# Minibinder variants against a COX assembly mitochondrial protein

The target is a COX assembly mitochondrial protein from Trebouxiophyceae, or possibly one domain of it. Every structure and outcome here is computed, and nothing is measured.

Target sequence: MKLPEQHVSRKVEEALLYRLKQKALEECKERAQAYADCCSGRVFSAVWSCREEFKDLNVCLSQHTTPQVLNELKRRWMEAGQPETPKWDALLKNL

Starting binder, 93 residues: NMAERLRQFLVDYFSTLMDHLDVIFAFYGDPIYVEMRKSAKYYRELLEAQPGATLEEVKEIAKDMVRVFYPFAEKMGSEGEMKMLNEIMKALN

The two are predicted to dock like this:
Amino acid sequence: MKLPEQHVSRKVEEALLYRLKQKALEECKERAQAYADCCSGRVFSAVWSCREEFKDLNVCLSQHTTPQVLNELKRRWMEAGQPETPKWDALLKNL
Amino acid sequence: NMAERLRQFLVDYFSTLMDHLDVIFAFYGDPIYVEMRKSAKYYRELLEAQPGATLEEVKEIAKDMVRVFYPFAEKMGSEGEMKMLNEIMKALN
Repeated sequence: MKLPEQHVSRKVEEALLYRLKQKALEECKERAQAYADCCSGRVFSAVWSCREEFKDLNVCLSQHTTPQVLNELKRRWMEAGQPETPKWDALLKNL
Repeated sequence: NMAERLRQFLVDYFSTLMDHLDVIFAFYGDPIYVEMRKSAKYYRELLEAQPGATLEEVKEIAKDMVRVFYPFAEKMGSEGEMKMLNEIMKALN
């Protein structure tokens, strides 16, 4: 079943997306570590030397930050009563 | 032609470097990566604005880039990157 699109303010959307990206980094930590190991001591040369690690990391991150996932996070935030200080662990659980 | 090849290579390099820096900043949070991204964006835009630049003009921009990025490598303690930038400068002369 396709969930309806959720409309929140730009400020709220940015905050939700920020937290979603942090969760995505945790879910992709093995690839993130592989990239970090490769780029250690070489930021400028990493553009070429770590190209595959960077690609693999970005593929993983994109799987956890889809519009569908963000929309579900928006729905959960709305259902929780639009809290100013959300319980992030609860909102992001099993997302 | 060689000038257009070098110019386009540098544009593509800086676009990719900016993407890498966004991820690196997300890991480490050091504002140095934001400053490096600003410099990379500046050089990308400068080169994009000059599609008819001569080889000499493109080389001069590349030398300026090396001078701007060397202090970043130095501040990060990246001896290997400093050596690489020096070799690039030597090759441009």

The binder's first helix lies along a largely hydrophobic target surface formed by A32, Y35, V43, F44, V47 and F54. From the second and third helices, binder M36, F69 and M76 gather around target V43 and F44. Binder E81, on the fourth helix, hydrogen-bonds to target F44 and S45. Each round mutates the incumbent, the best design so far, and is compared with it.

## 1. Y to I at position 13

Binder Y13, on the first helix, hydrogen-bonds to the backbone of target F44 and rests against V47. Changing it to isoleucine is predicted to weaken binding greatly.

I13 touches target F44, as binder F14 and M84 now do, but it cannot form the hydrogen bond and no longer reaches target V47. Those losses probably outweigh the added packing. The starting design stays.

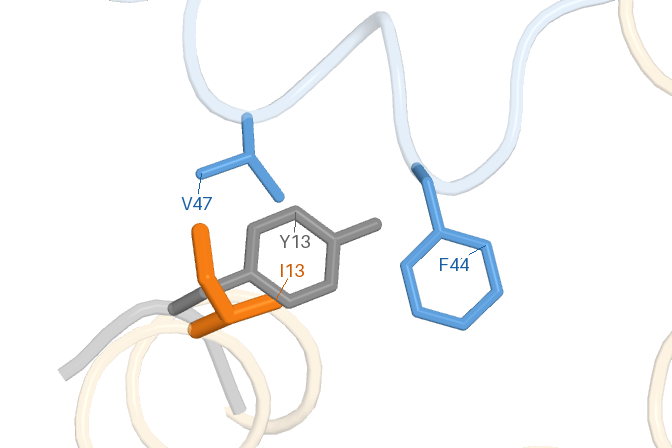
Y to I at position 13, with the old side chain gray, the new one orange and target F44 and V47 blue. Only one of the repeated predictions is pictured each time, with dashes for its possible hydrogen bonds; the discussion ignores those that don't recur across predictions.

## 2. L to R at position 17, F to W at 27, S to E at 78

Binder L17 contacts target F44 and V47, binder F27 meets target A32, and binder loop residue S78 grazes target G41. Together, these mutations are expected to lower affinity sharply.

The variant has no reliable bound arrangement and is dropped. Placing a charged arginine against hydrophobic residues is a plausible cause, though no mutation is isolated.

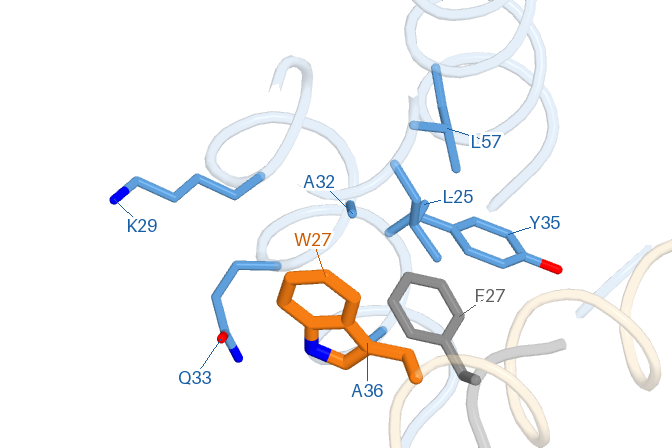
F to W at position 27, with target residues including L25, A32 and Y35.

## 3. L to P at position 85

Binder L85, on the fourth helix, only brushes target F44. In the model, proline here seems to diminish affinity severely.

The binder cannot be placed with confidence, so L85 stays. With so little direct contact to lose, the likelier problem is structural: proline lacks a backbone NH and may distort the helix that carries binder E81.

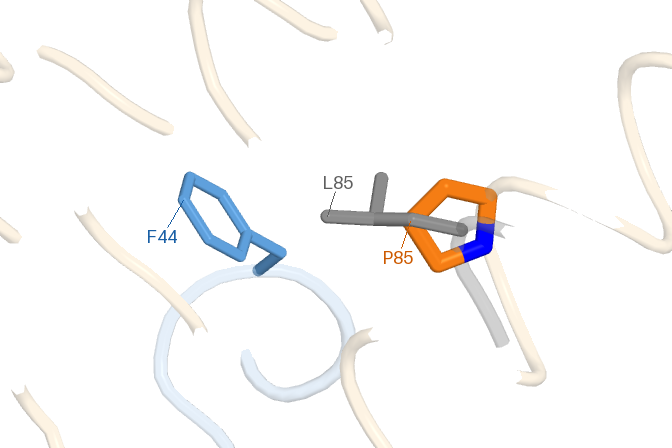
L to P at position 85 near target F44, with the variant laid onto the earlier design's pose.

## 4. H to Q at position 20

Binder H20, on the first helix, hydrogen-bonds to target Y35 and nestles among Y35, V47 and F54. The Q20 form is predicted to grip the target far less tightly.

No dependable complex emerges, and the mutation is set aside. Glutamine can form hydrogen bonds, but its flexible chain may fill this site less well than a flat ring.

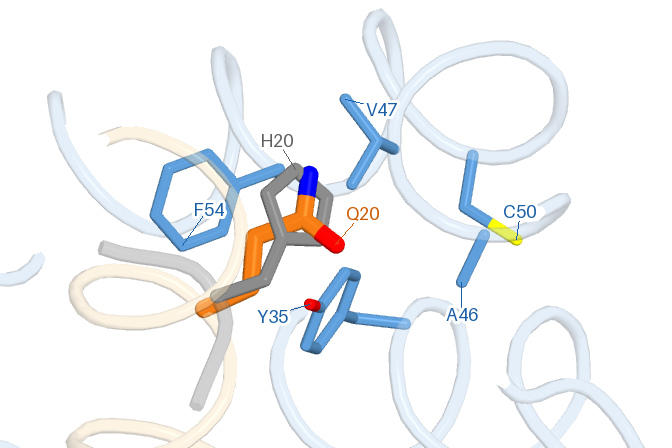
H to Q at position 20, with target Y35, V47 and F54.

## 5. E to L at position 81

Binder E81 lies against target R42 and F44, and hydrogen-bonds to the F44 and S45 backbone and the S45 side chain. Leucine in its place greatly weakens computed binding.

The model settles on no convincing placement, and E81 stays. A leucine side chain cannot accept hydrogen bonds, so the mutation probably removes a polar anchor.

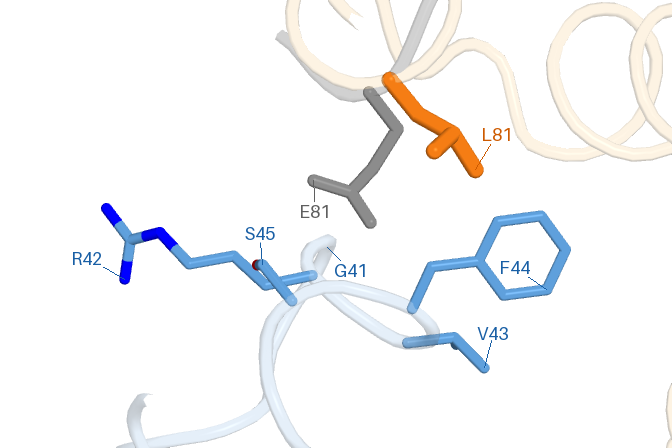
E to L at position 81, with target G41 through S45.

## 6. Y to L at position 13, H to N at 20, S to Q at 78

Binder Y13 and H20 hydrogen-bond to the target's F44 backbone and Y35 respectively, while binder S78 skims target G41. The combination is expected to lower affinity steeply.

The bound position becomes uncertain, and the starting design remains the incumbent. Losing two rings that both pack and hydrogen-bond may be responsible, but the effects cannot be separated.

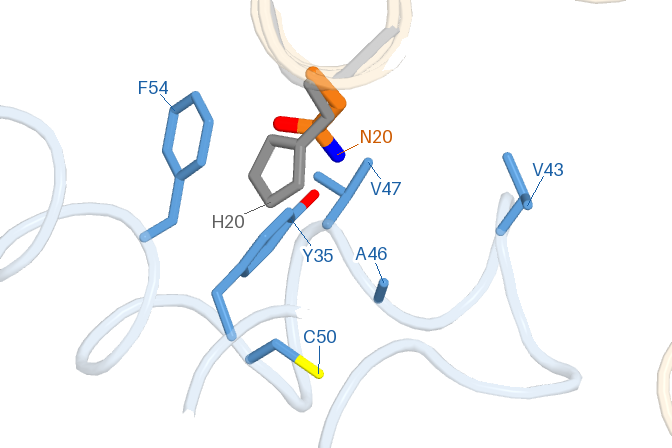
H to N at position 20 near target Y35, V47 and F54, with the variant laid onto the earlier design's pose.

## 7. H to Q at position 20, I to M at 24, F to I at 27

Along the binder's first helix, H20 contacts target Y35, V47 and F54, I24 meets target Y35 and V43, and F27 touches target A32. This set of mutations seems to enhance predicted affinity, and all three carry forward.

Q20 keeps the hydrogen bond to target Y35 and adds one to the V47 backbone. M24 retains the old contacts and also reaches target C39, while I27 lies against target Y35. Since Q20 alone fares badly in round 4, the gain probably comes from a closer fit of M24, I27 or both.

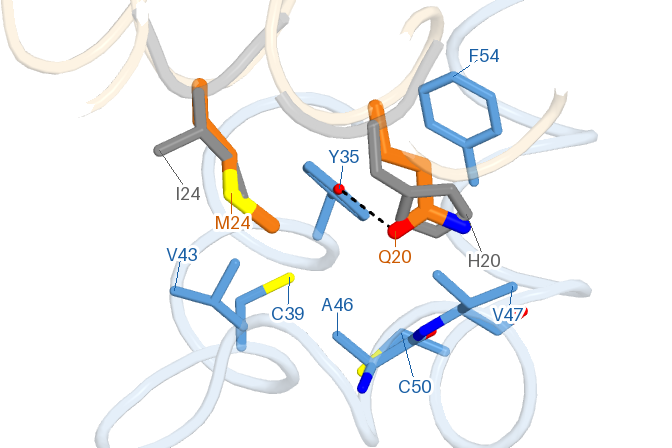
H to Q at position 20 and I to M at position 24, with target Y35, C39, V43, V47 and F54.

## 8. L to S at position 17

Binder L17 sits against target F44 and V47. The S17 form is modelled to hold the target much less tightly.

S17 makes only glancing contact with target V47. Binder F14 and M65 now touch target F44, but apparently cannot make up for a small polar residue in a hydrophobic patch. L17 stays.

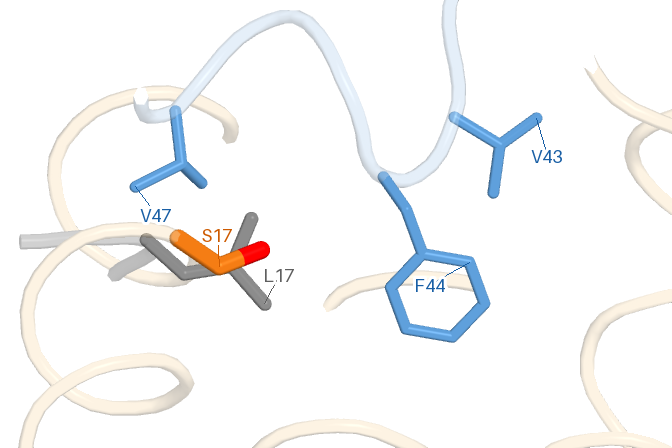
L to S at position 17, with target V43, F44 and V47.

## 9. Y to I at position 13

In the current incumbent, Y13 still hydrogen-bonds to the target's F44 backbone and contacts V47. Isoleucine on this background is predicted to weaken binding.

I13 again trades those interactions for contact with target F44. Binder Q20 also loses its hydrogen bond to target Y35 and gains one to the A46 backbone. As in round 1, tyrosine's reach and hydroxyl appear to matter, and it is retained.

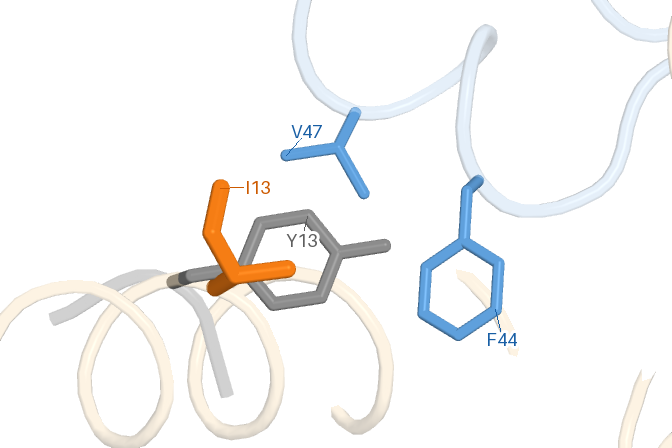
Y to I at position 13, with target F44 and V47.

## 10. Q to N at position 20

Binder Q20 hydrogen-bonds to target Y35 and the V47 backbone, and leans on Y35 and F54. Asparagine is expected to leave affinity roughly intact.

N20 keeps the bond to target Y35 and touches V47 and F54, suggesting that either amide can serve on this background. The incumbent keeps Q20.

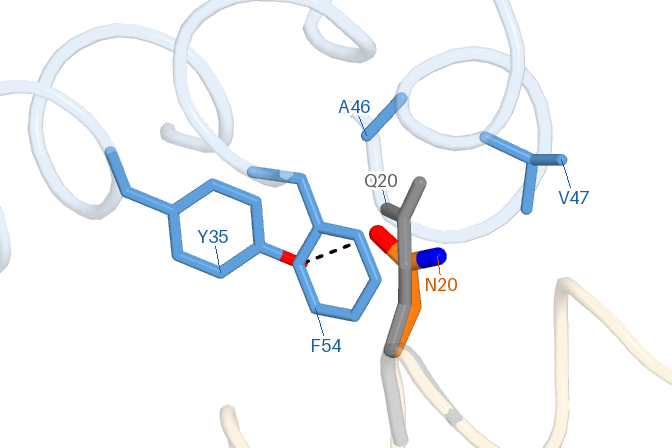
Q to N at position 20, with target Y35, A46, V47 and F54.

## 11. Q to W at position 20, A to M at 73, L to D at 85

Binder Q20 bridges target Y35 and V47. Binder A73, on the third helix, grazes target F44, which binder L85 now contacts more fully. These mutations seem to diminish modelled affinity greatly and are discarded.

The binder shifts: W20 meets target C39, M73 and D85 make no consistent contact, and Y13 loses its hold on target F44 and V47. Tryptophan may be too bulky, and aspartate ill suited beside an aromatic ring, but neither is tested alone.

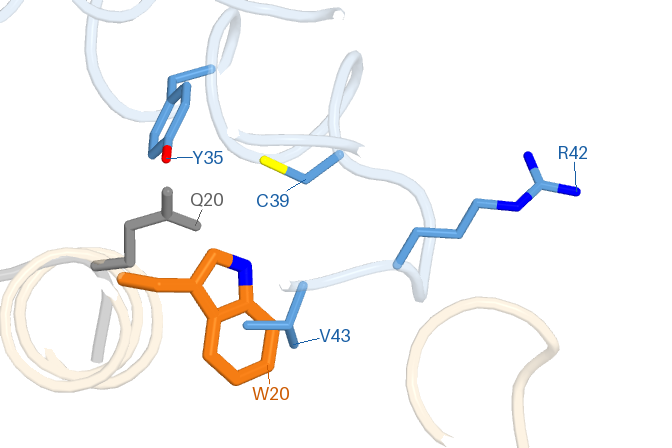
Q to W at position 20 near target Y35, C39, R42 and V43, with the old binder laid onto the new pose.

## 12. Q to H at position 20

Binder Q20 lies against target Y35 and F54, with hydrogen bonds to Y35 and the V47 backbone. Returning to histidine is predicted to strengthen binding, and this variant becomes the incumbent.

H20 keeps the bond to target Y35 and sets its ring against Y35, V47 and F54. Elsewhere, binder F25, I27 and E81 gain contact with target Y18, L25 and F44 respectively. The ring probably fills the site better than an amide, consistent with round 4.

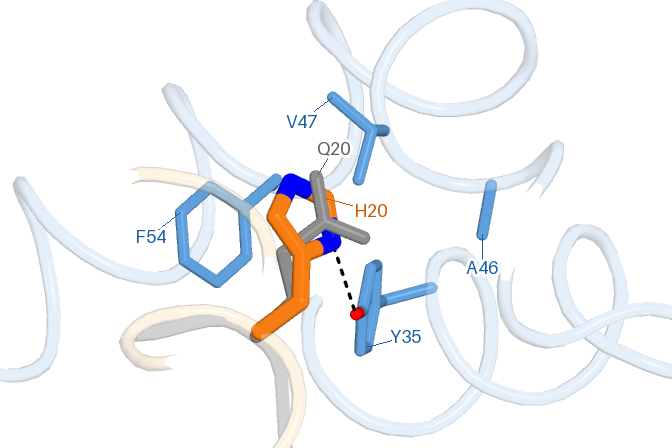
Q to H at position 20, with target Y35, A46, V47 and F54.

## 13. A to L at position 26

Binder A26, late in the first helix, touches target K21, and its backbone hydrogen-bonds to target Q22. Leucine is expected to raise affinity, and it carries forward.

L26 spans target Y18, K21, Q22 and L25, while binder Y13 and M84 gain contact with target W48. The backbone hydrogen bond is no longer seen, but the larger side chain probably buries enough surface to more than compensate.

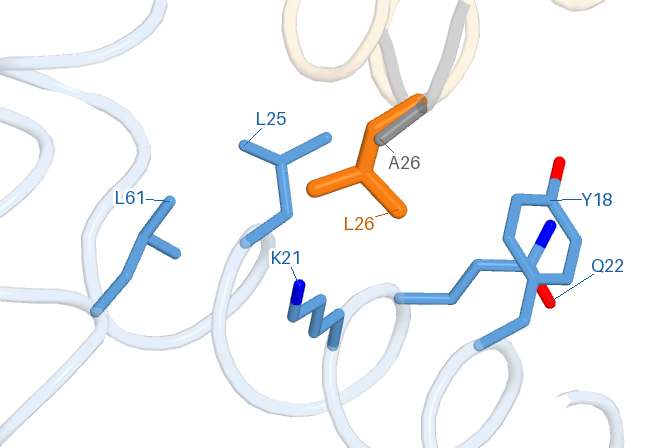
A to L at position 26, with target Y18, K21, Q22, L25 and L61.

## 14. M to F at position 24

Binder M24 rests on target Y35, C39 and V43. Phenylalanine seems to leave computed affinity about the same.

F24 meets the same residues, so the site apparently accepts a hydrophobic ring as readily as a flexible chain. M24 stays.

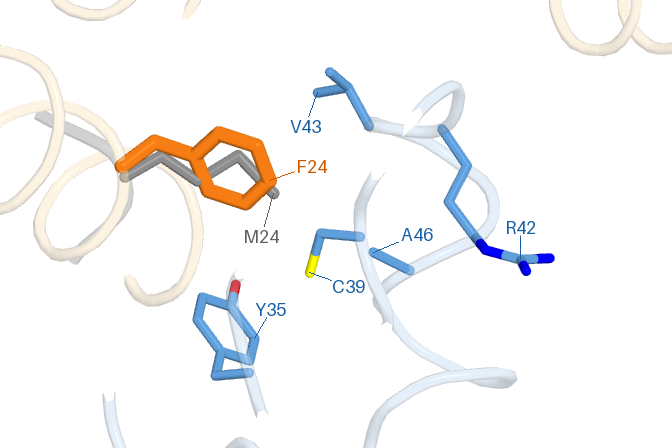
M to F at position 24, with target Y35, C39 and V43.

## 15. M to Y at position 24, S to L at 78, E to L at 81

Binder M24 contacts target Y35, C39 and V43, and binder S78 brushes target G41. Binder E81 hydrogen-bonds to the target backbone from V43 to S45 and to the S45 side chain. The triple mutant is predicted to grip far less tightly and is dropped.

Y24 loses contact with target Y35, L78 only skims target G41 and V43, and L81 touches target F44 without hydrogen bonding. Binder M36 and M76 also let go of target V43. Given round 5, losing the glutamate is the leading suspect, though the other mutations may contribute.

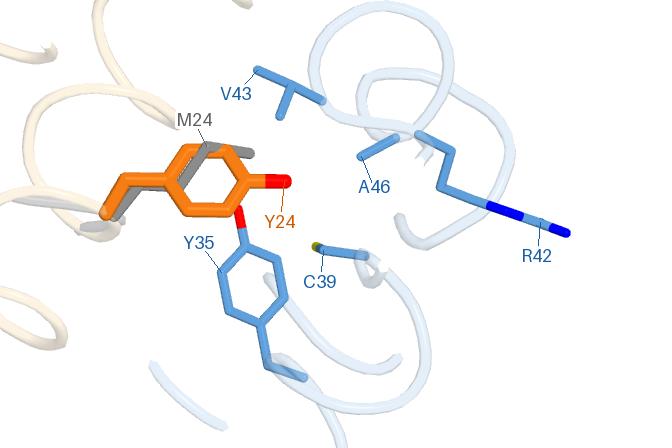
M to Y at position 24, with target Y35, C39 and V43.

## 16. M to F at position 36

Binder M36, on the second helix, sits against target V43 and F44. Phenylalanine here leaves predicted binding much as it is.

F36 keeps both partners. Binder S78 gains a hydrogen bond to the target's G41 backbone, while binder L17 and M24 lose contact with target F44 and V43 respectively. These changes may cancel out, and M36 stays.

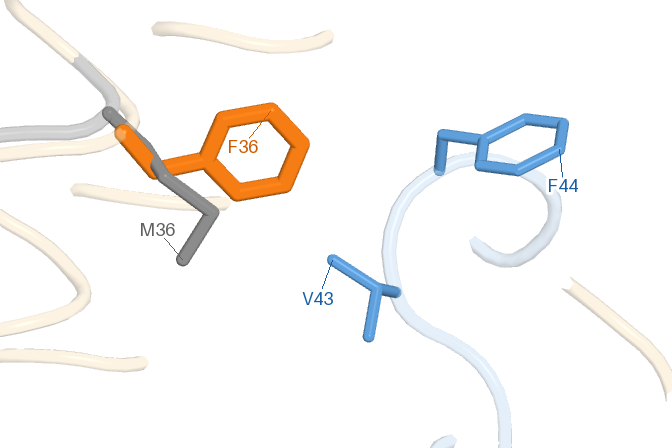
M to F at position 36, with target V43 and F44.

## 17. F to K at position 25

Binder F25, on the first helix, leans against target Y18. Lysine is expected to leave affinity essentially intact.

K25 hydrogen-bonds to target Y18, and binder M84 loses contact with target F44. A polar interaction can apparently stand in for ring packing at this position. The incumbent keeps F25.

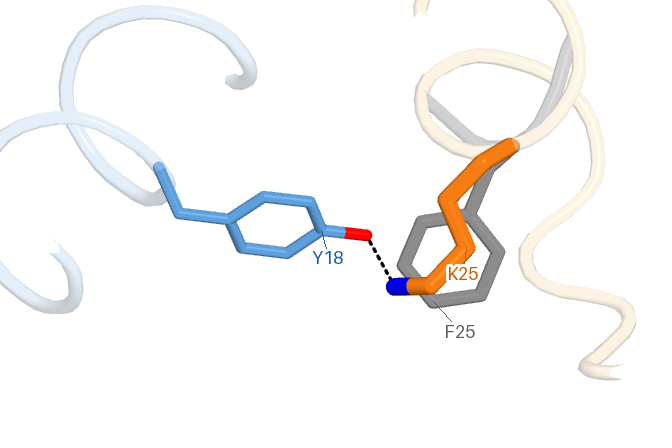
F to K at position 25, with target Y18.

## The final design and what the target favors

The best design is the one from round 13. It differs from the start by I to M at position 24, A to L at 26 and F to I at 27. Its predicted binding is far better than the starting design's, and its interface is modelled with confidence.

Final sequence: NMAERLRQFLVDYFSTLMDHLDVMFLIYGDPIYVEMRKSAKYYRELLEAQPGATLEEVKEIAKDMVRVFYPFAEKMGSEGEMKMLNEIMKALN

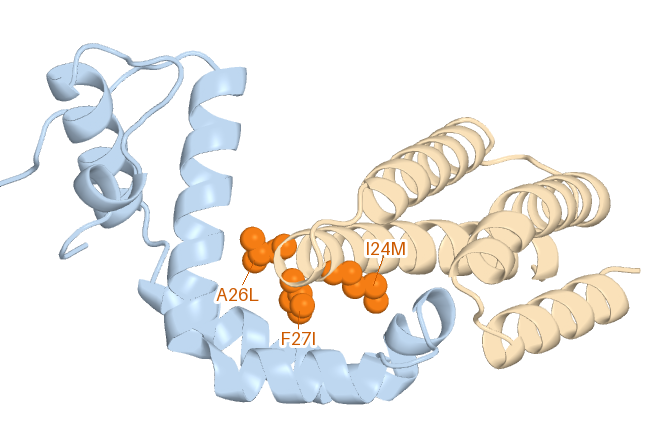
The whole final complex, with the target pale blue, the binder pale orange and the side chains that differ from the start as orange spheres.

The predictions favor a hydrophobic face held in place by specific hydrogen bonds. On the binder, these come from tyrosine at 13 to the target's F44 backbone, histidine at 20 to target Y35, and glutamate at 81 to target V43 through S45. Glutamine or asparagine at binder position 20 is tolerated alongside M24 and I27, but histidine is preferred.

For packing, they favor leucine at binder position 17 against target F44 and V47, and leucine at 26 against target Y18, K21, Q22 and L25. Binder M24 and I27 are favored as a pair around target Y35, while binder M36, F69, M76, M84 and L85 enclose target V43 and F44. There is some latitude, since phenylalanine at binder position 24 or 36, or lysine at 25, makes little predicted difference.

The predictions argue against isoleucine at binder position 13, serine at 17, leucine at 81 and proline within the helix at 85. Tryptophan at 20 and charged residues at 17 or 85 also look risky, although they appear only in combination with other mutations.